An aspartate on a helix, flanked in sequence by two arginines, marks the binding site on this metal-dependent hydrolase from Staphylococcus. Leucine and isoleucine side chains lie close by, so a binder meets both charges and a hydrophobic patch within a small area.

The target sequence is: MQQSDVISAAKKYMESIHQNDYTGHDIAHVYRVTALAKSIAENEGVNDTLVIELACLLHDTVDEKVVDANKQYVELKSFLSSLSLSTEDQEHILFIINNMSYRNGKNDHVTLSLEGQIVRDADRLDAIGAIGVCTNISICRTLW

The starting binder, a nanobody, is: EVQLVESGGGLVQAGGSLRLSCVASGISLSGKSMAWYRQPPGNERDWVATILDVGTFEADSVKGRFTVSRDNAKNTLYLQMNSLEPEDTATYYCWDVDDNIWGQGTLVTVSS

In silico complex, binder last:
Amino acid sequence: MQQSDVISAAKKYMESIHQNDYTGHDIAHVYRVTALAKSIAENEGVNDTLVIELACLLHDTVDEKVVDANKQYVELKSFLSSLSLSTEDQEHILFIINNMSYRNGKNDHVTLSLEGQIVRDADRLDAIGAIGVCTNISICRTLW
Amino acid sequence: EVQLVESGGGLVQAGGSLRLSCVASGISLSGKSMAWYRQPPGNERDWVATILDVGTFEADSVKGRFTVSRDNAKNTLYLQMNSLEPEDTATYYCWDVDDNIWGQGTLVTVSS
């Protein structure tokens, strides 16, 4: 399975999870975060972006606030195992997704890889952009 | 008590440079979403720059001239301002975005 096929499969999986998003807000958020993360990765000299892209595409496929979050997590793990990814990459993606959220300093002590930091930065920047910051950044203007 | 204290402002001629500092106490800046805002005289507060874990972002009006950085050992956020223009005249504020804590500001005046 080529890298482009893996990315396409992840996009389809993410879109199926968000299929009841009649406004497109959740899907648009995911694609903005992915685009922002790729831009940050380029700036940091990171050339192999597969883990970054997959973590971005999949980071909102488990909602910890709903009663079926454990079922969603098992489904995500199953999906990742269906891809042509090493066990190391699968575990890395899951670690990023599980530990990227900021909640009252709860994740202050978690050490993320550079890839994880890039994904978390992109998610934080999208949240900040939702409050008006992105109208002043050229890449954000193309995404909003 | 958590405090952010800005310093380094002053009067500078157009084309000059300044480096602003924002020293934090009572909180660690490591890994925080931190930003610089500015309020020109008689105007609203405008976003200038943001630093996250590894990424930095600057408003288009200052891109290429201003650089935000952080020194975790000194618990200090910096704004390096080069090629200053009279339109950069403002009170500059440090903001901990995650905790919604603002500094008191430092005045920068750029003369023609």

All structures and binding effects described here are calculated, and none is measured. Numbering is sequential along each chain and follows no antibody scheme.

The aspartate is target Asp121, and the nanobody's CDR2 loop covers it. Binder residues 53 to 55 hydrogen-bond to it through their backbone, while binder Asp53 forms salt bridges with target Arg120 and Arg124. Binder Leu52 and Phe57 rest on target Leu125, and CDR3 reaches target Tyr102 and Ile128. This design is the first lead.

Against the target, p.Leu52Asp/p.Gly55Lys makes for a worse predicted binder, with no reliable pose. In the lead, CDR2 Leu52 lies against target Asp121, Arg124 and Leu125. An aspartate there would trade hydrophobic contact for a charge beside another acid, and lysine may crowd the loop at Gly55, though neither effect is isolated.

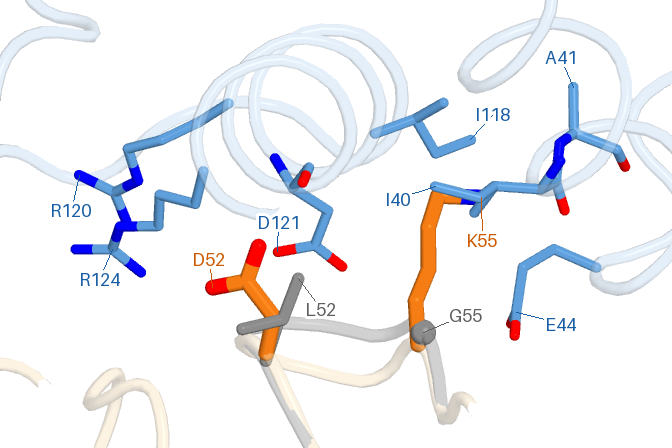
Mutant p.Leu52Asp/p.Gly55Lys is laid onto the earlier pose near target Asp121 and Arg124, with old side chains gray, new ones orange and target residues blue. Throughout, dashed lines are the polar contacts of just the one model drawn; only those that persist from model to model count as bonds in the text.

The modeled complex suggests that p.Asp53Pro/p.Glu58Met, versus the current lead, loosens binding, and again the pose is uncertain. Binder Glu58 only grazes the target, so Asp53 is the likelier loss. Proline has neither a charge for the two target arginines nor a backbone NH to offer target Asp121.

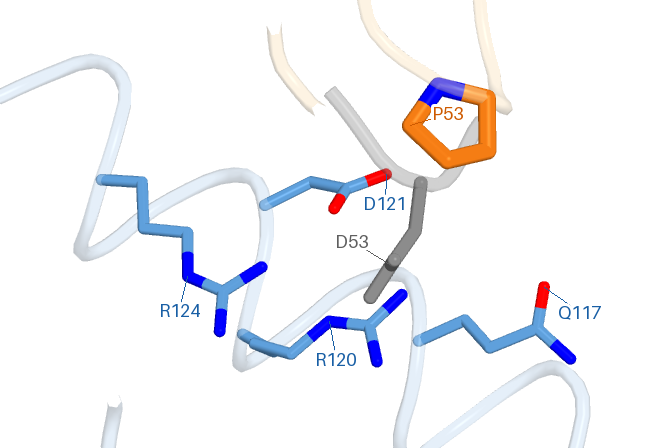
Substitution p.Asp53Pro is shown with target Gln117, Arg120, Asp121 and Arg124.

Following p.Lys32Tyr/p.Val54Arg, the nanobody is predicted to bind more strongly. Binder Val54 sits against target Glu44, Gln117 and Ile118. Arginine keeps the backbone bond to target Asp121 and adds a salt bridge to Glu44, a hydrogen bond to Gln117 and contact with Leu114. CDR1 position 32 is marginal with either residue, so the arginine probably matters more. The pose shifts, bringing framework Tyr37 onto target Ile128 and breaking the bridge from binder Asp53 to target Arg124. This mutant becomes the lead.

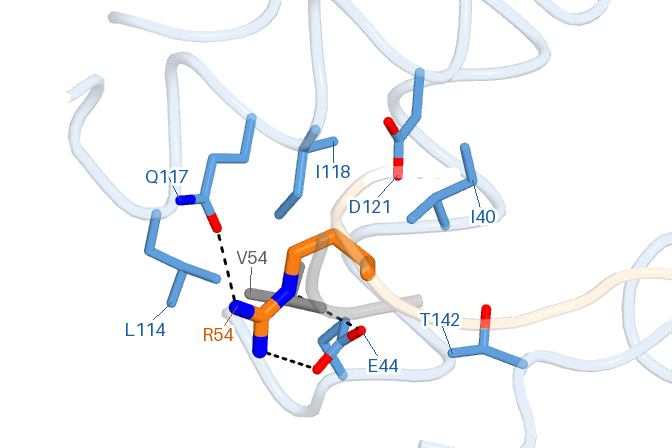
Substitution p.Val54Arg is shown with target Glu44, Leu114, Gln117 and Asp121.

For p.Ile51Met/p.Gly55Ala, predicted affinity is compromised. CDR2 position 51 makes no lasting contact either way. Ala55 touches target Ile40 and bonds through its backbone to target Asp121, but the pose moves, parting binder Tyr37 from target Ile128 and binder Ser33 from target Arg124. The local gain may cost more elsewhere.

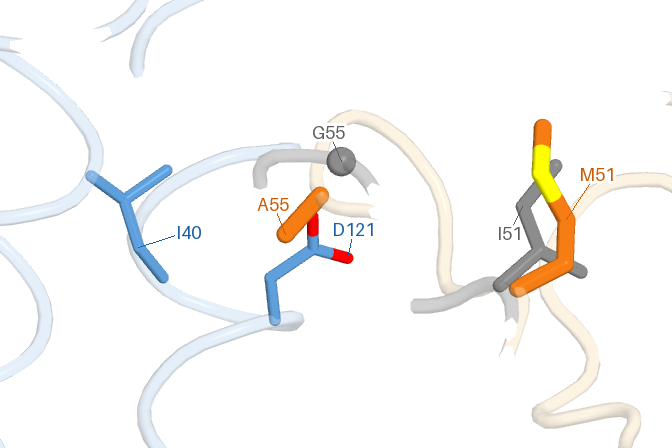
Substitutions p.Ile51Met/p.Gly55Ala are shown near target Ile40 and Asp121, with the old binder laid onto the new pose.

Against the target, p.Gly31Glu/p.Phe57Tyr makes for a better binder in the model. Tyr57 keeps the phenylalanine's contacts with target Ile40 and Leu125 and adds a hydrogen bond to target Asp121. A ring tipped with a hydroxyl suits this border between hydrophobic and charged surface. CDR1 Glu31 finds no steady partner, which points to the tyrosine without proving it. Both substitutions carry forward.

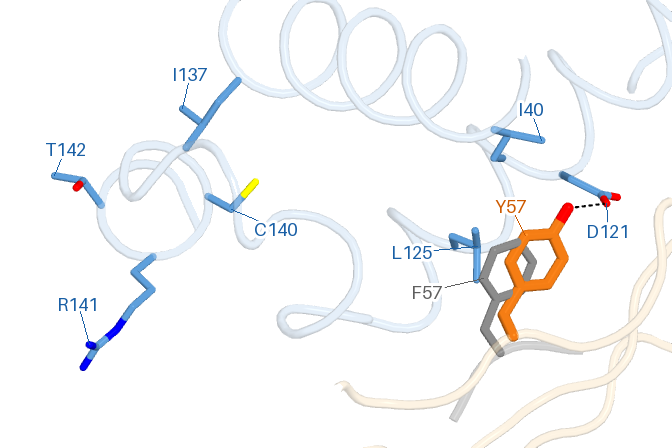
Substitution p.Phe57Tyr is shown with target Ile40, Asp121 and Leu125.

Modeling suggests that p.Thr50Tyr/p.Asp53Arg greatly loosens binding, leaving no trustworthy pose. CDR2 Thr50 lies against target Ile128, where a large ring may not fit. Arginine at 53 would face target Arg120 with a like charge, turning a salt bridge into repulsion.

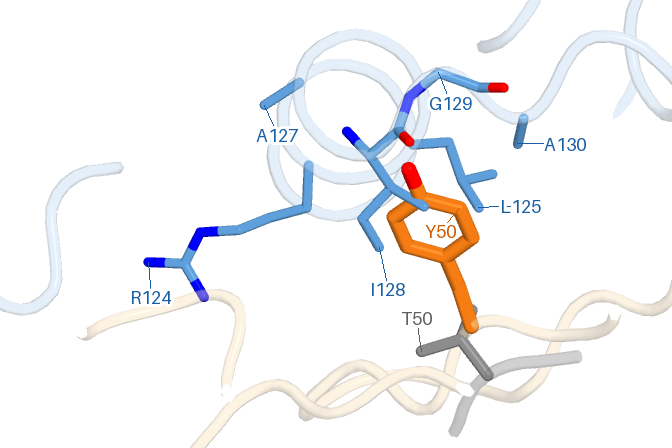
Substitution p.Thr50Tyr is laid onto the earlier pose near target Arg124, Leu125 and Ile128.

Following p.Thr50Ile/p.Arg54Ile, the nanobody is expected to bind far more weakly. Ile50 still touches target Ile128, and Ile54 keeps the backbone bond to target Asp121, but the salt bridge to target Glu44 and the hydrogen bond to Gln117 are gone. As the pose shifts, binder Tyr37 and Val97 lose interactions with target Ile128. Taken with the earlier valine, this suggests that hydrophobic contact alone is not enough at 54.

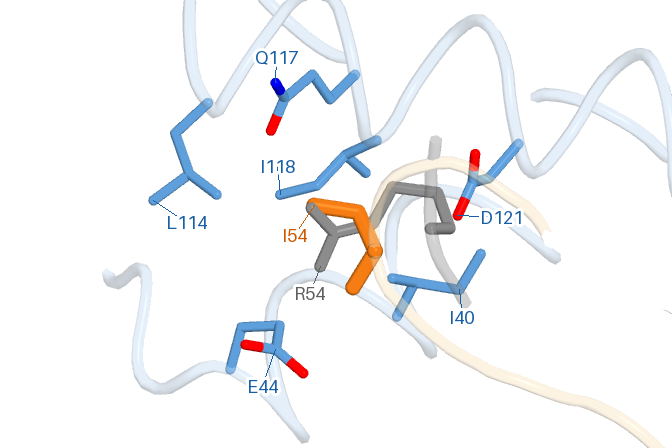
Substitution p.Arg54Ile is shown with target Glu44, Gln117, Ile118 and Asp121.

For p.Leu52Val/p.Tyr57Ile, computed affinity is severely compromised. The shorter Val52 no longer reaches target Arg124. Ile57 keeps target Leu125 but gives up Ile40 and the hydrogen bond to Asp121. Both side chains remain hydrophobic, so lost reach and the missing hydroxyl are plausible causes.

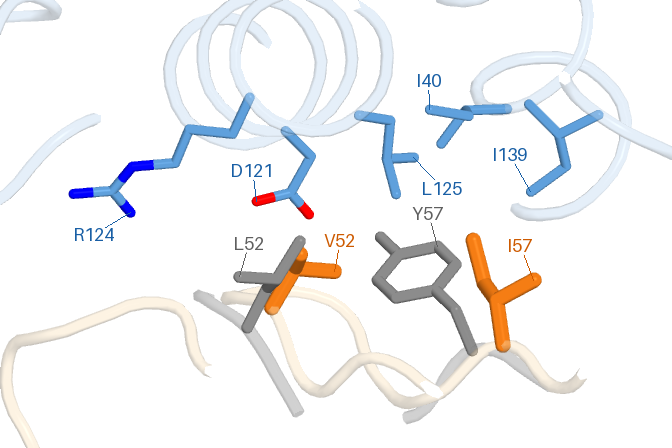
Substitutions p.Leu52Val/p.Tyr57Ile are shown with target Ile40, Asp121, Arg124 and Leu125.

Against the target, p.Tyr32Phe/p.Leu52Phe makes for a much worse predicted binder. Position 32 remains peripheral, and Phe52 touches the same three target residues as leucine. The pose shifts, however, and neighboring Asp53 loses its contact with target Gln117 and its backbone bond to Asp121. The ring may be prying the loop off the helix.

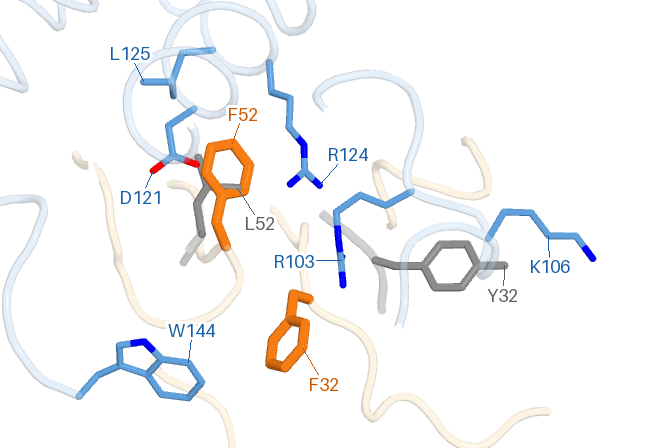
Substitutions p.Tyr32Phe/p.Leu52Phe are shown with target Arg103, Asp121, Arg124 and Leu125.

The modeled complex suggests that p.Asp53Glu/p.Tyr57Phe loosens binding. The nanobody docks elsewhere, with Phe57 against target Ala9, Lys12, Tyr13 and Phe79, and Glu53 brushing target Lys71. Both substitutions are conservative, but a longer acid and a missing hydroxyl may together undo the fit around target Asp121.

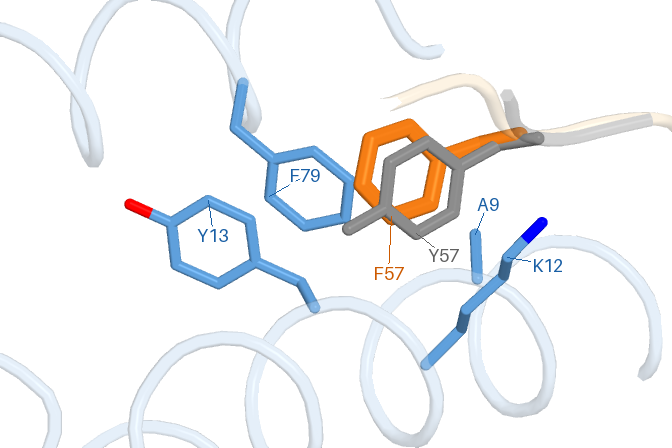
Substitution p.Tyr57Phe is shown with target Ala9, Lys12, Tyr13 and Phe79, with the old binder laid onto the new pose.

Following p.Ser33Asn/p.Leu52Phe, predicted binding is far weaker. CDR1 Ser33 hydrogen-bonds to target Arg124, which asparagine hardly reaches. Phe52 keeps the leucine's contacts, yet binder Asp53 again loses target Gln117 and its backbone bond to Asp121. A new salt bridge from binder Arg54 to target Asp121 does not rescue the mutant. The repeated disturbance strengthens the inference that phenylalanine is too bulky at 52.

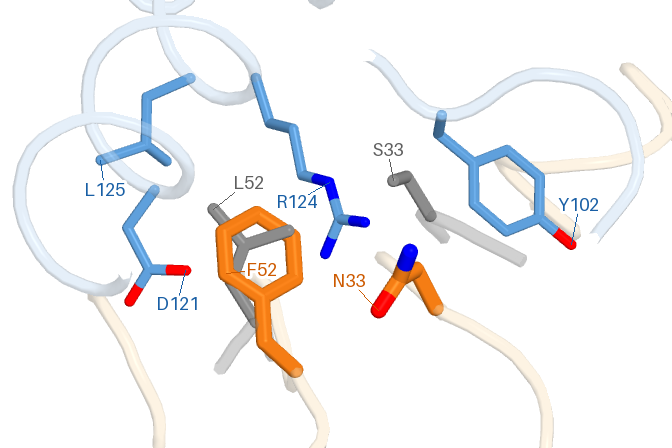
Substitutions p.Ser33Asn/p.Leu52Phe are shown with target Asp121, Arg124 and Leu125.

For p.Asp53Ser/p.Tyr57Phe, modeled affinity is badly compromised. Serine hydrogen-bonds to target Arg120 and Asp121 and removes the like-charge pairing with the latter, but it forfeits the salt bridge. Phe57 retains only target Leu125. Relieving the repulsion apparently does not pay for the combined losses.

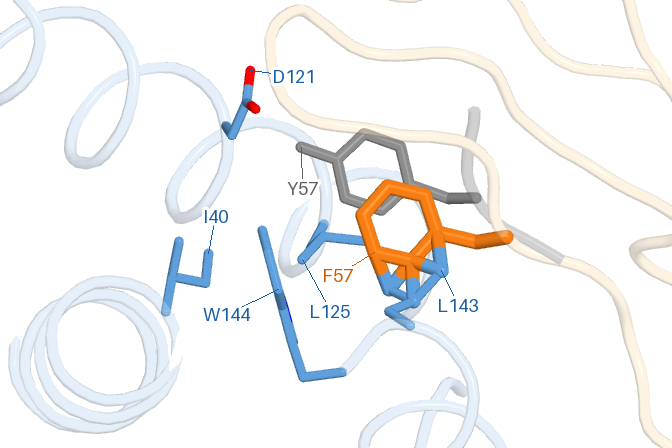
Substitution p.Tyr57Phe is shown with target Ile40, Asp121 and Leu125.

Against the target, p.Ser33Pro/p.Asp53Leu is computed to make a worse binder. Pro33 rests on target Arg124 without the serine's hydrogen bond. Leu53 lies along target Gln117 and Arg120 and keeps its backbone bond to Asp121, but cannot pair charges. Binder Asp98 picks up target Arg120 in the shifted pose, seemingly without compensating.

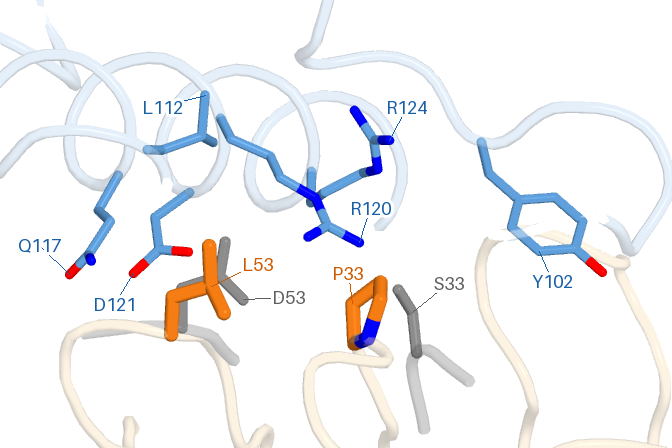
Substitutions p.Ser33Pro/p.Asp53Leu are shown with target Gln117, Arg120, Asp121 and Arg124.

The model suggests that p.Ala35Trp/p.Tyr57Val sharply loosens binding. Trp35 in CDR1 reaches target Ala127 and Ile128, where alanine makes no steady contact, but the pose moves and binder Tyr37 loses its bond to the target Ile128 backbone. Val57, like isoleucine before it, holds only target Leu125. Added bulk at one position does not appear to replace the ring at another.

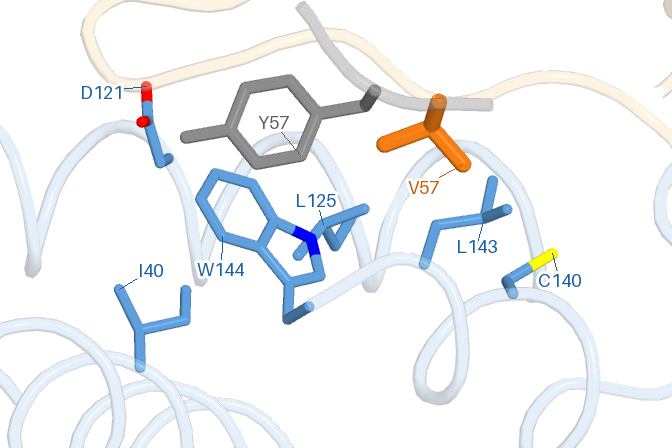
Substitution p.Tyr57Val is shown with target Ile40, Asp121 and Leu125.

Following p.Tyr32Lys/p.Ser33Gly, the nanobody is predicted to bind more strongly. The restored Lys32 lightly touches target Asp108 and Arg124, and Gly33 gives up the serine's hydrogen bond to Arg124. The gain seems indirect: in the shifted pose, target Arg124 takes a backbone bond from binder Glu31 and regains its salt bridge with binder Asp53, although binder Tyr57 leaves target Ile40. Glycine may give CDR1 room to settle, but its share cannot be separated from the lysine's. This mutant becomes the lead.

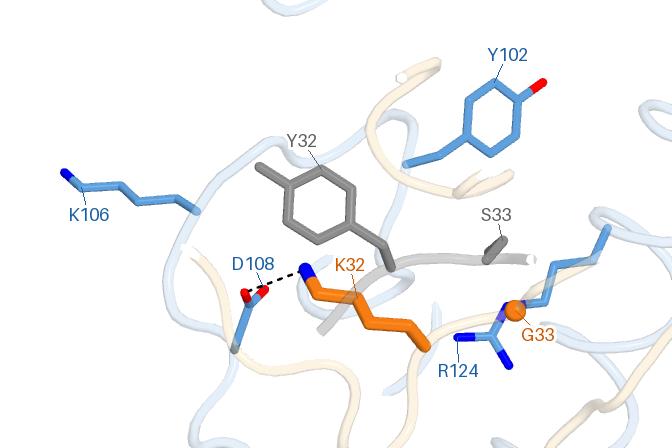
Substitutions p.Tyr32Lys/p.Ser33Gly are shown with target Tyr102, Asp108 and Arg124.

For p.Met34Leu/p.Asp99Ser, predicted affinity is improved. CDR1 position 34 has no steady target contact with either residue. In CDR3, Ser99 settles against target Tyr102 where the lead's aspartate makes no lasting contact, and binder Ile27 joins it. A small neutral side chain may sit more easily against this ring, though an internal effect of Leu34 is also possible. Both substitutions are kept.

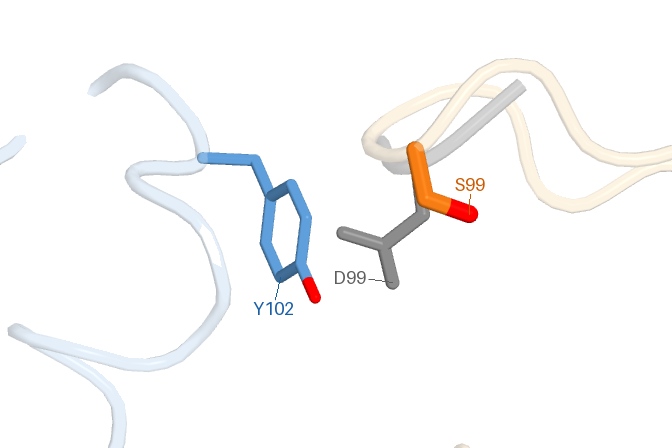
Substitution p.Asp99Ser is shown with target Tyr102.

This last mutant is the best design overall, with a confidently modeled interface and far stronger predicted binding than the start. It carries p.Gly31Glu/p.Ser33Gly/p.Met34Leu/p.Val54Arg/p.Phe57Tyr/p.Asp99Ser.

Its sequence is: EVQLVESGGGLVQAGGSLRLSCVASGISLSEKGLAWYRQPPGNERDWVATILDRGTYEADSVKGRFTVSRDNAKNTLYLQMNSLEPEDTATYYCWDVDSNIWGQGTLVTVSS

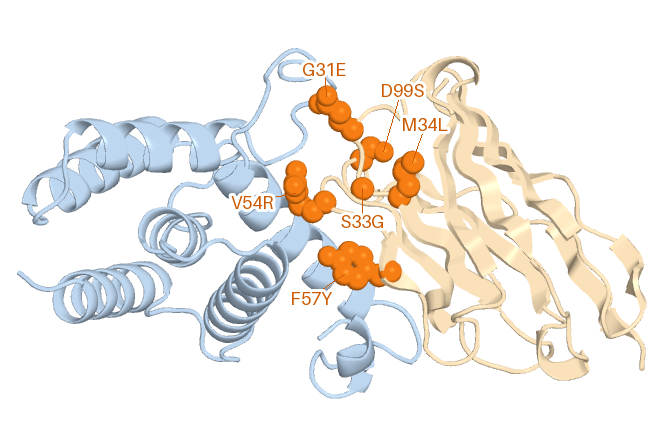
The final complex is shown with the target pale blue, the binder pale orange and side chains that differ from the start as orange spheres.

The predictions favor a CDR2 whose backbone bonds to target Asp121, with leucine at 52 against target Leu125, aspartate at 53 for target Arg120 and Arg124, and arginine at 54 for target Glu44 and Gln117. They also favor tyrosine at 57, although in the final model it contacts only target Leu125. Around this core, binder Tyr37, Trp47, Thr50, Trp95 and Val97 cover the hydrophobic patch at target Ile128 and Ile131. Binder Lys32 pairs with target Asp108 and binder Asp98 with target Arg124, while small neutral residues appear to suit positions 33 and 99.

Because substitutions come in pairs, each preference remains an inference. With that limit, the predictions argue against replacing Asp53, changing the size or charge of Leu52, putting branched aliphatic residues at 54 or 57, and adding bulk at 35, 50 or 55. They reward matched charges and a close fit along the target helix more than extra hydrophobic bulk.